Student: The target is an archease domain-containing protein from Fervidobacterium, with this sequence: MYREIDHKADLFYEIVAENVDELLSDIVKILLENSSEKYSENKNILLIECLKNFTKKCYNIDVTNVNTNNEFLDWLFDTVNEIISLIDSGFYPFKTEQGCVYFCERRINLAIKALTYHNLSMKYHEGKLYVRMVFDV

The starting binder is an antibody Fv: VH: QVQLQQWGAGLLKPSETLSLTCAVYGGSSDGVYDSWIRQPPGKGLEWIGEIIDIGITYYNPSLKSRVTMSVDTSKNQFSLKVSSVTAADTAVYFCARWDYSDGQSIVWGKGTTVTVSS VL: QSVLTQPPSASGTPGQRVSISCSGSSSNIGENFVWWYQQLPGTAPKLLIFATDIRPSGVPDRFSGSKSGTSASLAISGLRSEDEADYYCAARDSSSSTDVFGTGTKVTVL

Here is the predicted structure of the unmutated complex.
């Protein structure tokens, strides 16, 4: 005897961003929207504490020189999966700025396990980034 | 609502010790940061120092040798002492509390005018 | 660097946009976030912007902050007579673990 178990499919997101900073900001928002934010009941309190004691990781890429999707897609894959790994290690991403993500020590439960190469795509058109991402949950 | 009330001697002679106290009403007593900032007449703001939790202090390097900050947790008060004052220490002195409750990030006292006679 | 540099004054007429620059170094604005305070005459400073570009509750959206490299900027759009005040930037300096203030900018509404 067997039974089909209802479970979530992979998560699919499309981002339209003016620059890398906005792209990183939207990625962090997506990750946090798919997490437990039990400490987020006092989100403003947490943010202020994090501003005094943080670790910065920078993920810069020059999107104006990227003529190959593979270079950008590899950068995106590596960047997002490092951020996921840091969250799993107890680092909370509370702000993005100038191509950097700012973390403070706080454990949250993230439903997303990884960004995959499946349907991963980027287009650069009229100064905007169009990015599609599929997350394994 | 967090409110700050500050007091202390407003007129000093050179070489005396400036002593100011700030009492905090409302808000959380845990996970807060307390600061002192001063403003000489007609001039800008100068950070004096901060006290984190109940004992860790950081001071402006130019003032560090003369400044002491302390807390009285039983009264929810924090204090500033500046030794060996001169006319250059004439300023309005503000206390401030970084309170994370209710979306507030910093609350200021009204200021205490301190004059050091020549 | 023990102080952040701001222009001493800025002015505009009601409805105009005014921008205030704040220049620092890699150890303060470059590595850390920027705070902006408004000080009305005869009063204590009031927080306008924290974390470089975030407005606290109750601050109008005509105030905005930004940062590029080691410089930050406060913009006031739709200038009003009640905006006549002194404005200060501030940042943590990582090299000394201290806070530093800007020199201050007096905004005049003509």
């Amino acid at each position: 005897m067997y039974r089909e178990i209802d479970h979530k499919a992979d998560l699919f997101y499309e981002i339209v961003a003016e620059n890398v900073d906005e792209l990183l900001s939207d990625i962090v928002k997506i990750l946090l929207e798919n997490s437990s934010e039990k400490y987020s009941e006092n989100k403003n309190i947490l943010l202020i504490e994090c501003l005094k004691n943080f670790t910065k990781k920078c993920y810069n890429i020059d999107v104006t020189n990227v003529n190959t999707n593979n270079e950008f897609l590899d950068w995106l894959f590596d960047t997002v999966n490092e951020i996921i790994s840091l969250i799993d290690s107890g680092f909370y991403p509370f702000k993005t700025e100038q191509g950097c993500v700012y973390f403070c020590e706080r454990r949250i439960n993230l439903a997303i396990k990884a960004l995959t190469y499946h349907n991963l795509s980027m287009k650069y058109h009229e100064g905007k980034l169009y990015v599609r991402m599929v997350f394994d949950v | 609502q967090v409110q700050l009330q500050q007091w202390g001697a407003g007129l000093l002679k050179p070489s005396e010790t400036l002593s100011l106290t700030c009492a905090v009403y409302g808000g959380s007593s845990d996970g807060v940061y307390d600061s002192w900032i001063r403003q000489p007449p007609g001039k800008g703001l100068e950070w004096i120092g901060e006290i984190i939790d109940i004992g860790i202090t950081y001071y402006n390097p130019s003032l560090k040798s003369r400044v002491t900050m302390s807390v009285d947790t039983s009264k929810n008060q924090f204090s500033l002492k500046v030794s060996s004052v001169t006319a250059a220490d004439t300023a309005v002195y503000f206390c401030a509390r970084w309170d994370y409750s209710d979306g507030q990030s910093i609350v200021w006292g009204k200021g205490t005018t301190v004059t050091v006679s020549s | 660097q023990s102080v952040l540099t701001q222009p001493p004054s800025a002015s505009g007429t009601p409805g105009q946009r005014v921008s205030i620059s704040c220049s620092g170094s890699s150890s303060n604005i470059g590595e850390n976030f920027v705070w902006w305070y408004q000080q009305l005459p005869g009063t204590a400073p009031k927080l306008l912007i924290f974390a470089t570009d975030i407005r606290p509750s109750g601050v109008p959206d005509r105030f905005s902050g930004s940062k590029s490299g080691t410089s930050a900027s406060l913009a006031i759009s739709g200038l009003r007579s009640e905006d006549e005040a002194d404005y200060y930037c501030a940042a943590r300096d990582s090299s000394s673990s201290t806070d530093v203030f800007g020199t201050g900018t007096k905004v005049t509404v003509l």

How does it sit?

Tutor: All structures and outcomes here are predicted, and none is measured. Numbering is sequential along each chain; binder residues are marked VH or VL, and unmarked ones are the target's.

VH W98, Y100 and S105 gather around I48 on a target helix, while VH E50 and VL D99 form salt bridges with K52. VL F33 lies against L51, F54, F94, K95, E97 and Y102. On the target's strands, VL D53 pairs with K95, and VL T52 and K67 engage E97.

Student: The first round is VL N32->Y/F33->H/D99->R. The asparagine grazes F54, the phenylalanine covers that broad patch, and the aspartate pairs with K52. Is this variant a stronger binder?

Tutor: No, it's predicted to be far weaker, with no reliable pose. Histidine probably covers the patch poorly, and arginine may repel K52, but the changes can't be judged separately.

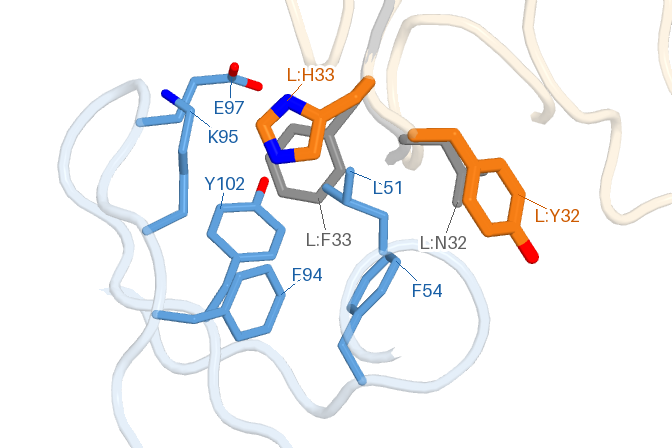
VL F33->H/N32->Y laid onto the earlier pose, with old side chains gray, new ones orange, and target L51, F54, F94, K95, E97 and Y102 blue. These views use one predicted model apiece and draw its polar contacts as dashes; the description keeps to bonds found in a majority of the models.

Student: Take VH Y100->A/S105->K with VL A51->L. The tyrosine touches I45, I48 and E49, the serine I48, and the alanine L51 and K95. Should this count as a gain-of-binding variant?

Tutor: No, modelled binding drops sharply, and no convincing pose emerges. Larger side chains at two small contact positions may crowd the interface.

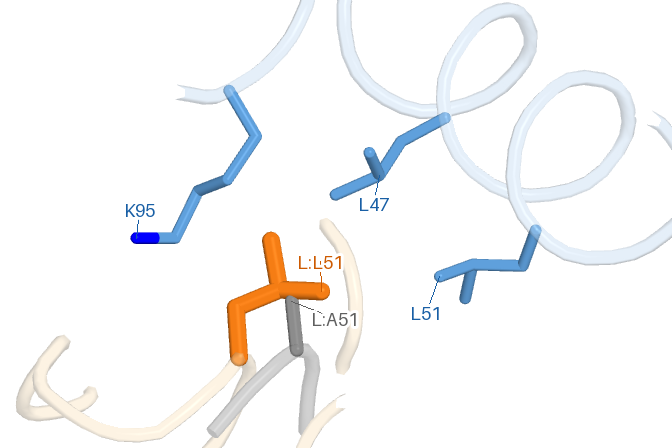
VL A51->L beside target L47, L51 and K95.

Student: Next is VH D53->R/Y100->A with VL S96->T. Only the tyrosine has steady contacts, along the helix. Gain, loss or no change?

Tutor: A predicted gain, making this the running best. VH R53 forms a salt bridge with E49, VH A100 only brushes I45, and VL T96 makes no steady contact. VH V32 and VL W35 now meet I48, and VH I52 meets K52. The new charge pair and neighboring packing plausibly outweigh the lost ring.

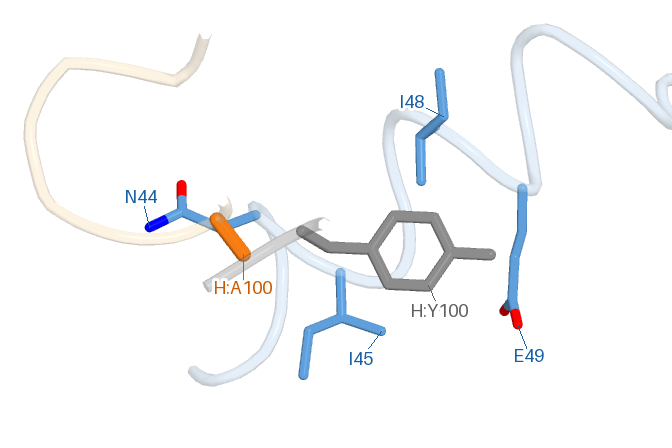
VH Y100->A beside target N44, I45, I48 and E49.

Student: Explain what VH W98->R does to binding. The tryptophan rests on I48.

Tutor: It severely impairs predicted binding, leaving no trustworthy pose. A charged side chain is probably a poor cover for hydrophobic I48.

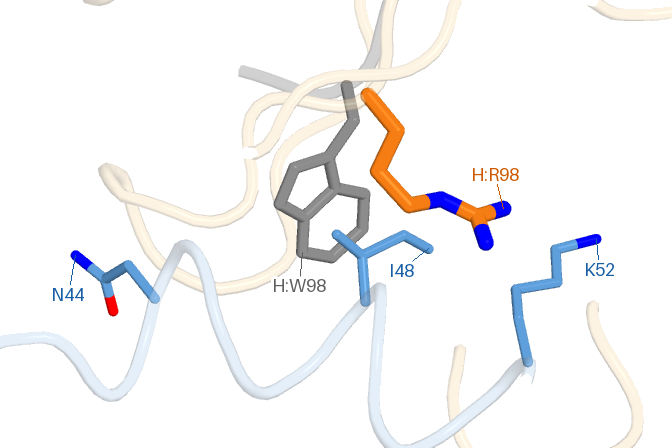
VH W98->R laid onto the earlier pose, near target N44, I48 and K52.

Student: In VL E31->V/F33->R/T52->M, the glutamate skims F54, K56 and Y102, the phenylalanine fills its patch, and the threonine hydrogen-bonds to E97. Is this a stronger binder?

Tutor: No, it's computed to be much weaker and can't be placed confidently. Losing the aromatic packing and the hydrogen bond could both contribute.

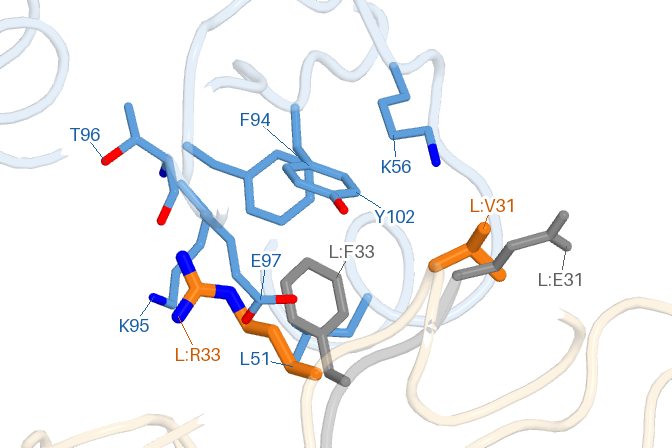
VL F33->R/E31->V laid onto the earlier pose, near target L51, K56, F94, K95, E97 and Y102.

Student: Consider VH S101->M with VL G30->S/D53->L. Only the aspartate has a steady partner, K95. Does this variant gain binding?

Tutor: No, it's expected to lose heavily, and its pose is uncertain. Removing the K95 salt bridge is a plausible cause, though that change isn't isolated.

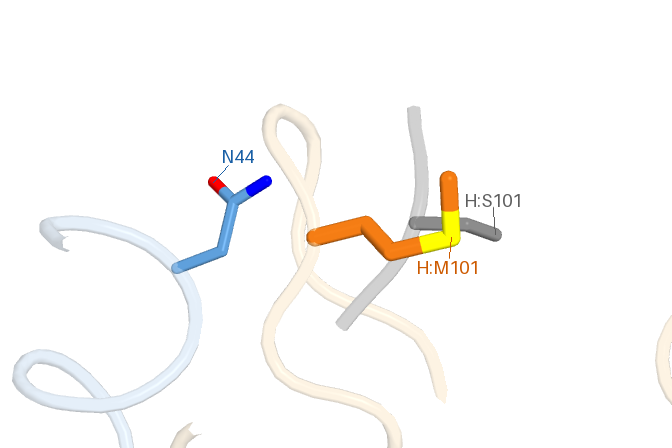
VH S101->M laid onto the earlier pose, near target N44.

Student: Gain, loss or no change from VL T52->L alone? The threonine touches and hydrogen-bonds to E97.

Tutor: A large predicted loss. Leucine hardly reaches E97, and contacts disappear between VL F33 and E97, VL I54 and K95, and VL K67 and Q98. Threonine's small size and hydroxyl probably help seat this whole region.

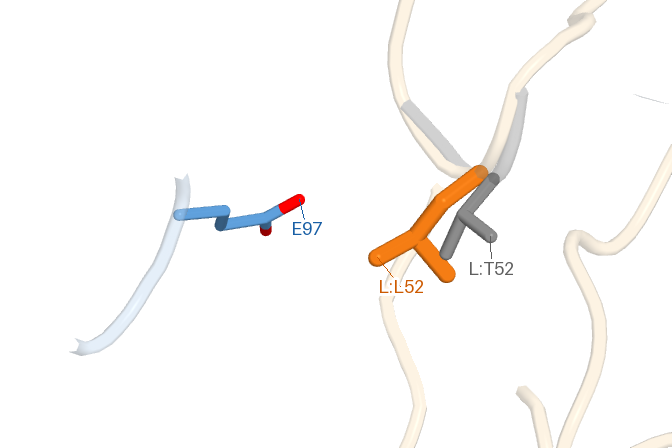
VL T52->L near target E97, with the old binder laid onto the new pose.

Student: Explain what VL F33->Q does alone, at the patch spanning L51, F54, F94 and Y102.

Tutor: It greatly impairs modelled binding, with no dependable pose. This isolates the phenylalanine: flexible, polar glutamine presumably can't replace a flat ring among those largely hydrophobic neighbors.

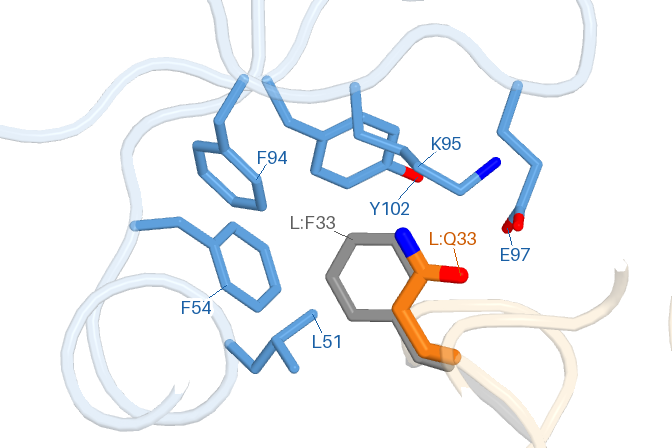
VL F33->Q laid onto the earlier pose, amid target L51, F54, F94, K95, E97 and Y102.

Student: VH S101->Y replaces a serine with no steady contact. Is the variant a stronger binder?

Tutor: No, it's predicted to be weaker. The tyrosine reaches L47 and the pose shifts, bringing VH G103 and VL I54 to L46. However, VH V32 leaves I48, VH I52 leaves K52, and VL I54 leaves K95. The new contacts apparently don't repay those lost.

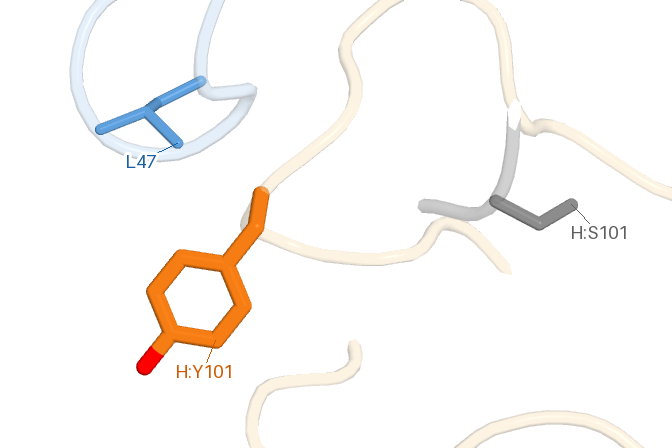
VH S101->Y near target L47, with the old binder laid onto the new pose.

Student: VH E50->Y/W98->D with VL T52->R replaces partners of K52, I48 and E97, respectively. Is this a gain-of-binding variant?

Tutor: No, computed binding falls steeply, without a credible pose. Giving up a salt bridge, hydrophobic cover and the threonine hydroxyl together probably costs too much.

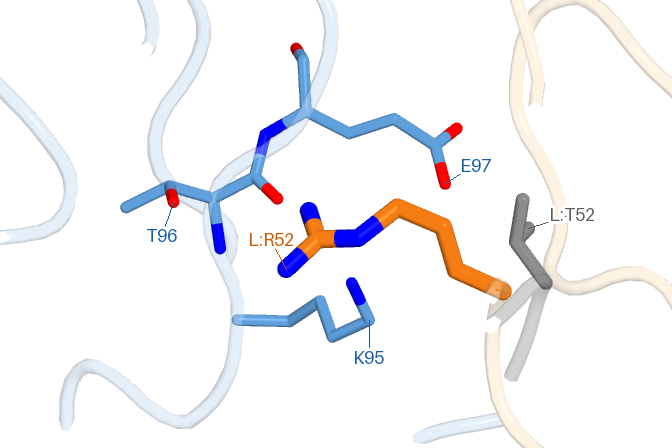
VL T52->R laid onto the earlier pose, near target K95, T96 and E97.

Student: VL E31->D shortens the glutamate that skims F54, K56 and Y102. Gain, loss or no change?

Tutor: A gain in the predictions, and it becomes the running best. The aspartate forms a salt bridge with K56. The charge is the same, so the shorter side chain likely positions it better.

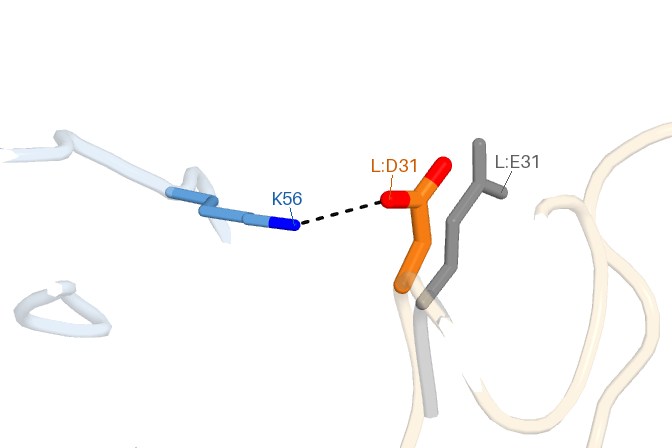
VL E31->D beside target K56.

Student: Explain what VH I52->P does. In the running best, the isoleucine just brushes K52.

Tutor: It leaves predicted binding about the same, and isn't kept. Proline makes no steady contact, while VH Y33 gains a hydrogen bond to target N53, perhaps offsetting a small loss.

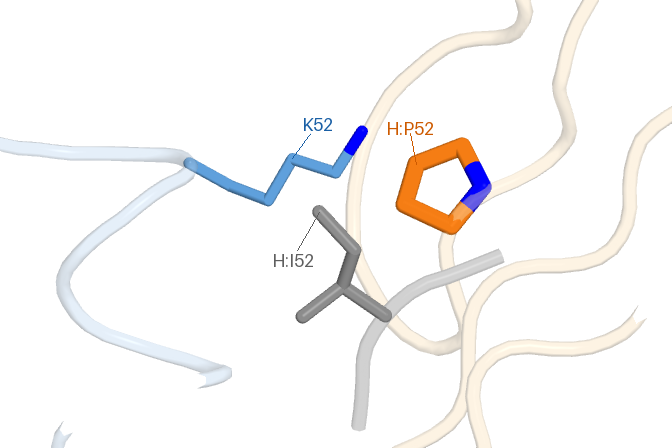
VH I52->P beside target K52.

Student: VL D99->Q replaces an aspartate paired with K52. Is this a stronger binder?

Tutor: No, it's modelled as weaker. Neutral glutamine scarcely touches K52, suggesting that the charge matters even with VH E50 available to the same lysine.

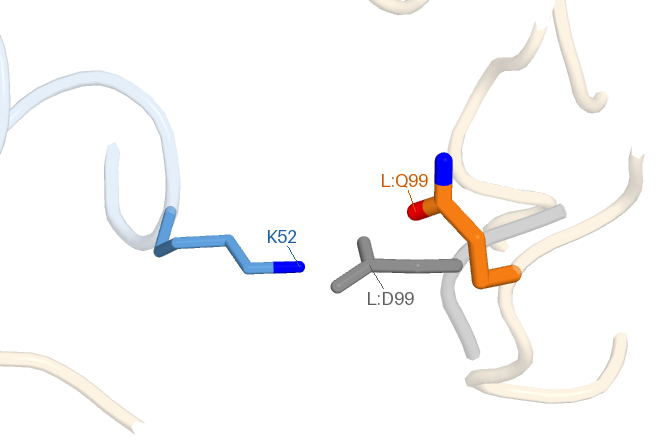
VL D99->Q beside target K52.

Student: In VH W98->L/A100->Y with VL D31->E, the tryptophan covers I48, the alanine grazes I45, and the aspartate pairs with K56. Does this variant gain binding?

Tutor: No, it loses predicted binding. Leucine still contacts I48 and tyrosine hydrogen-bonds to E49, but glutamate gives up the K56 salt bridge. That reverses an isolated gain and probably explains part of the loss.

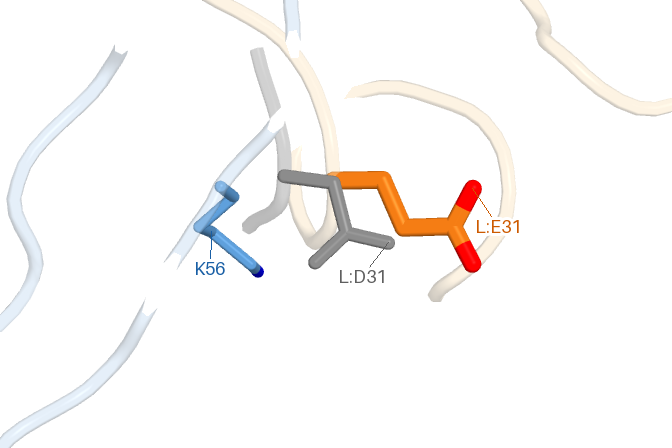
VL D31->E beside target K56.

Student: VH Y33->S/R53->D with VL I54->L alters residues touching K52, E49 and K95, respectively. Gain, loss or no change?

Tutor: A computed loss. Serine only grazes K52, and aspartate puts a negative charge near E49. The new leucine meets L46 and VH W98 reaches target L51, but repulsion and reduced packing on K52 likely outweigh those contacts.

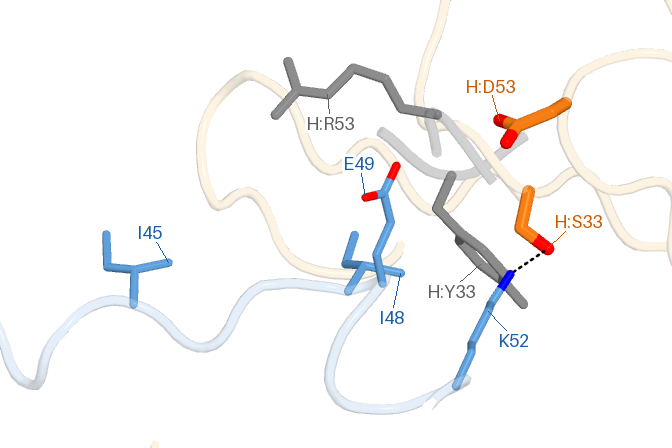
VH Y33->S/R53->D beside target I45, I48, E49 and K52.

Student: Explain what VH D30->S/Y33->L with VL T98->S does. Only the tyrosine has a steady contact, against K52.

Tutor: It enhances predicted binding and becomes the running best. VH L33 touches both I48 and K52, while neither serine engages the target steadily. Extra hydrophobic cover on I48 is a reasonable explanation, though leucine's share isn't isolated.

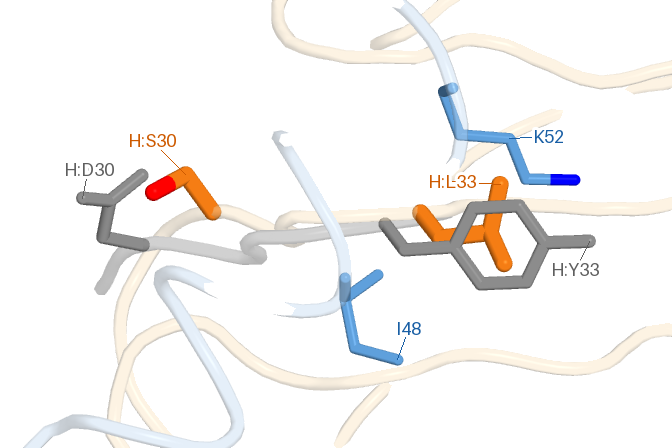
VH Y33->L/D30->S beside target I48 and K52.

Student: In VH V32->R with VL F33->W/R92->D, the valine lies against I45, I48 and E49, the phenylalanine fills its patch, and the arginine sits near the similarly charged K52. Is this a stronger binder?

Tutor: No, it's predicted to be far weaker, with no settled pose. Aspartate might suit K52, but tryptophan may be too bulky for the patch, and the new arginine may disrupt packing on the helix.

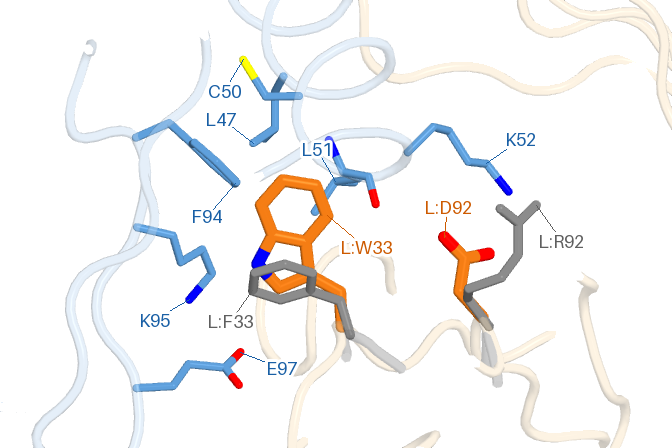
VL F33->W/R92->D laid onto the earlier pose, near target L47, L51, K52, F94, K95 and E97.

Student: Which design is best overall?

Tutor: The one carrying VH D30->S/Y33->L/D53->R/Y100->A and VL E31->D/S96->T/T98->S. It's predicted to bind far better than the start, with moderate confidence in its interface. Its sequence is: VH: QVQLQQWGAGLLKPSETLSLTCAVYGGSSSGVLDSWIRQPPGKGLEWIGEIIRIGITYYNPSLKSRVTMSVDTSKNQFSLKVSSVTAADTAVYFCARWDASDGQSIVWGKGTTVTVSS VL: QSVLTQPPSASGTPGQRVSISCSGSSSNIGDNFVWWYQQLPGTAPKLLIFATDIRPSGVPDRFSGSKSGTSASLAISGLRSEDEADYYCAARDSSTSSDVFGTGTKVTVL

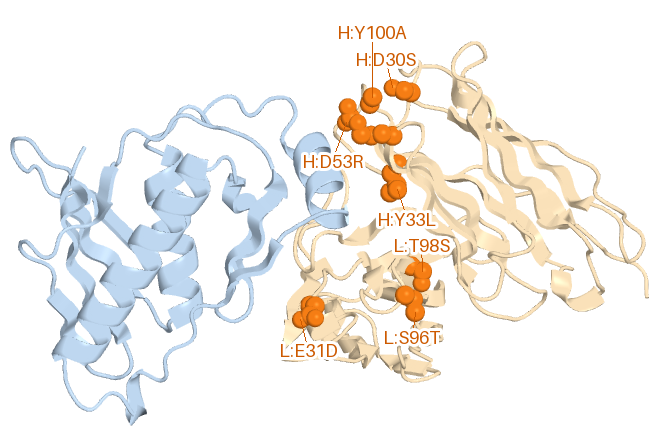
The whole final complex, with the target pale blue, the binder pale orange, and side chains that differ from the start as orange spheres.

Student: What does this target want from a binder?

Tutor: The predictions favor phenylalanine at VL 33, against the patch around L51 and F94, and hydrophobic cover for I48 from VH V32, L33 and W98. They also favor matched charges around that core: VH E50 and VL D99 for K52, VH R53 for E49, VL D53 for K95, and a short aspartate at VL 31 for K56. Small, hydrogen-bonding VL T52 suits E97.

They disfavor polar or charged replacements for VL F33 and VH W98, bulk at VL 52, broken salt bridges, and a large ring at VH 101 that adds contacts while shifting the pose.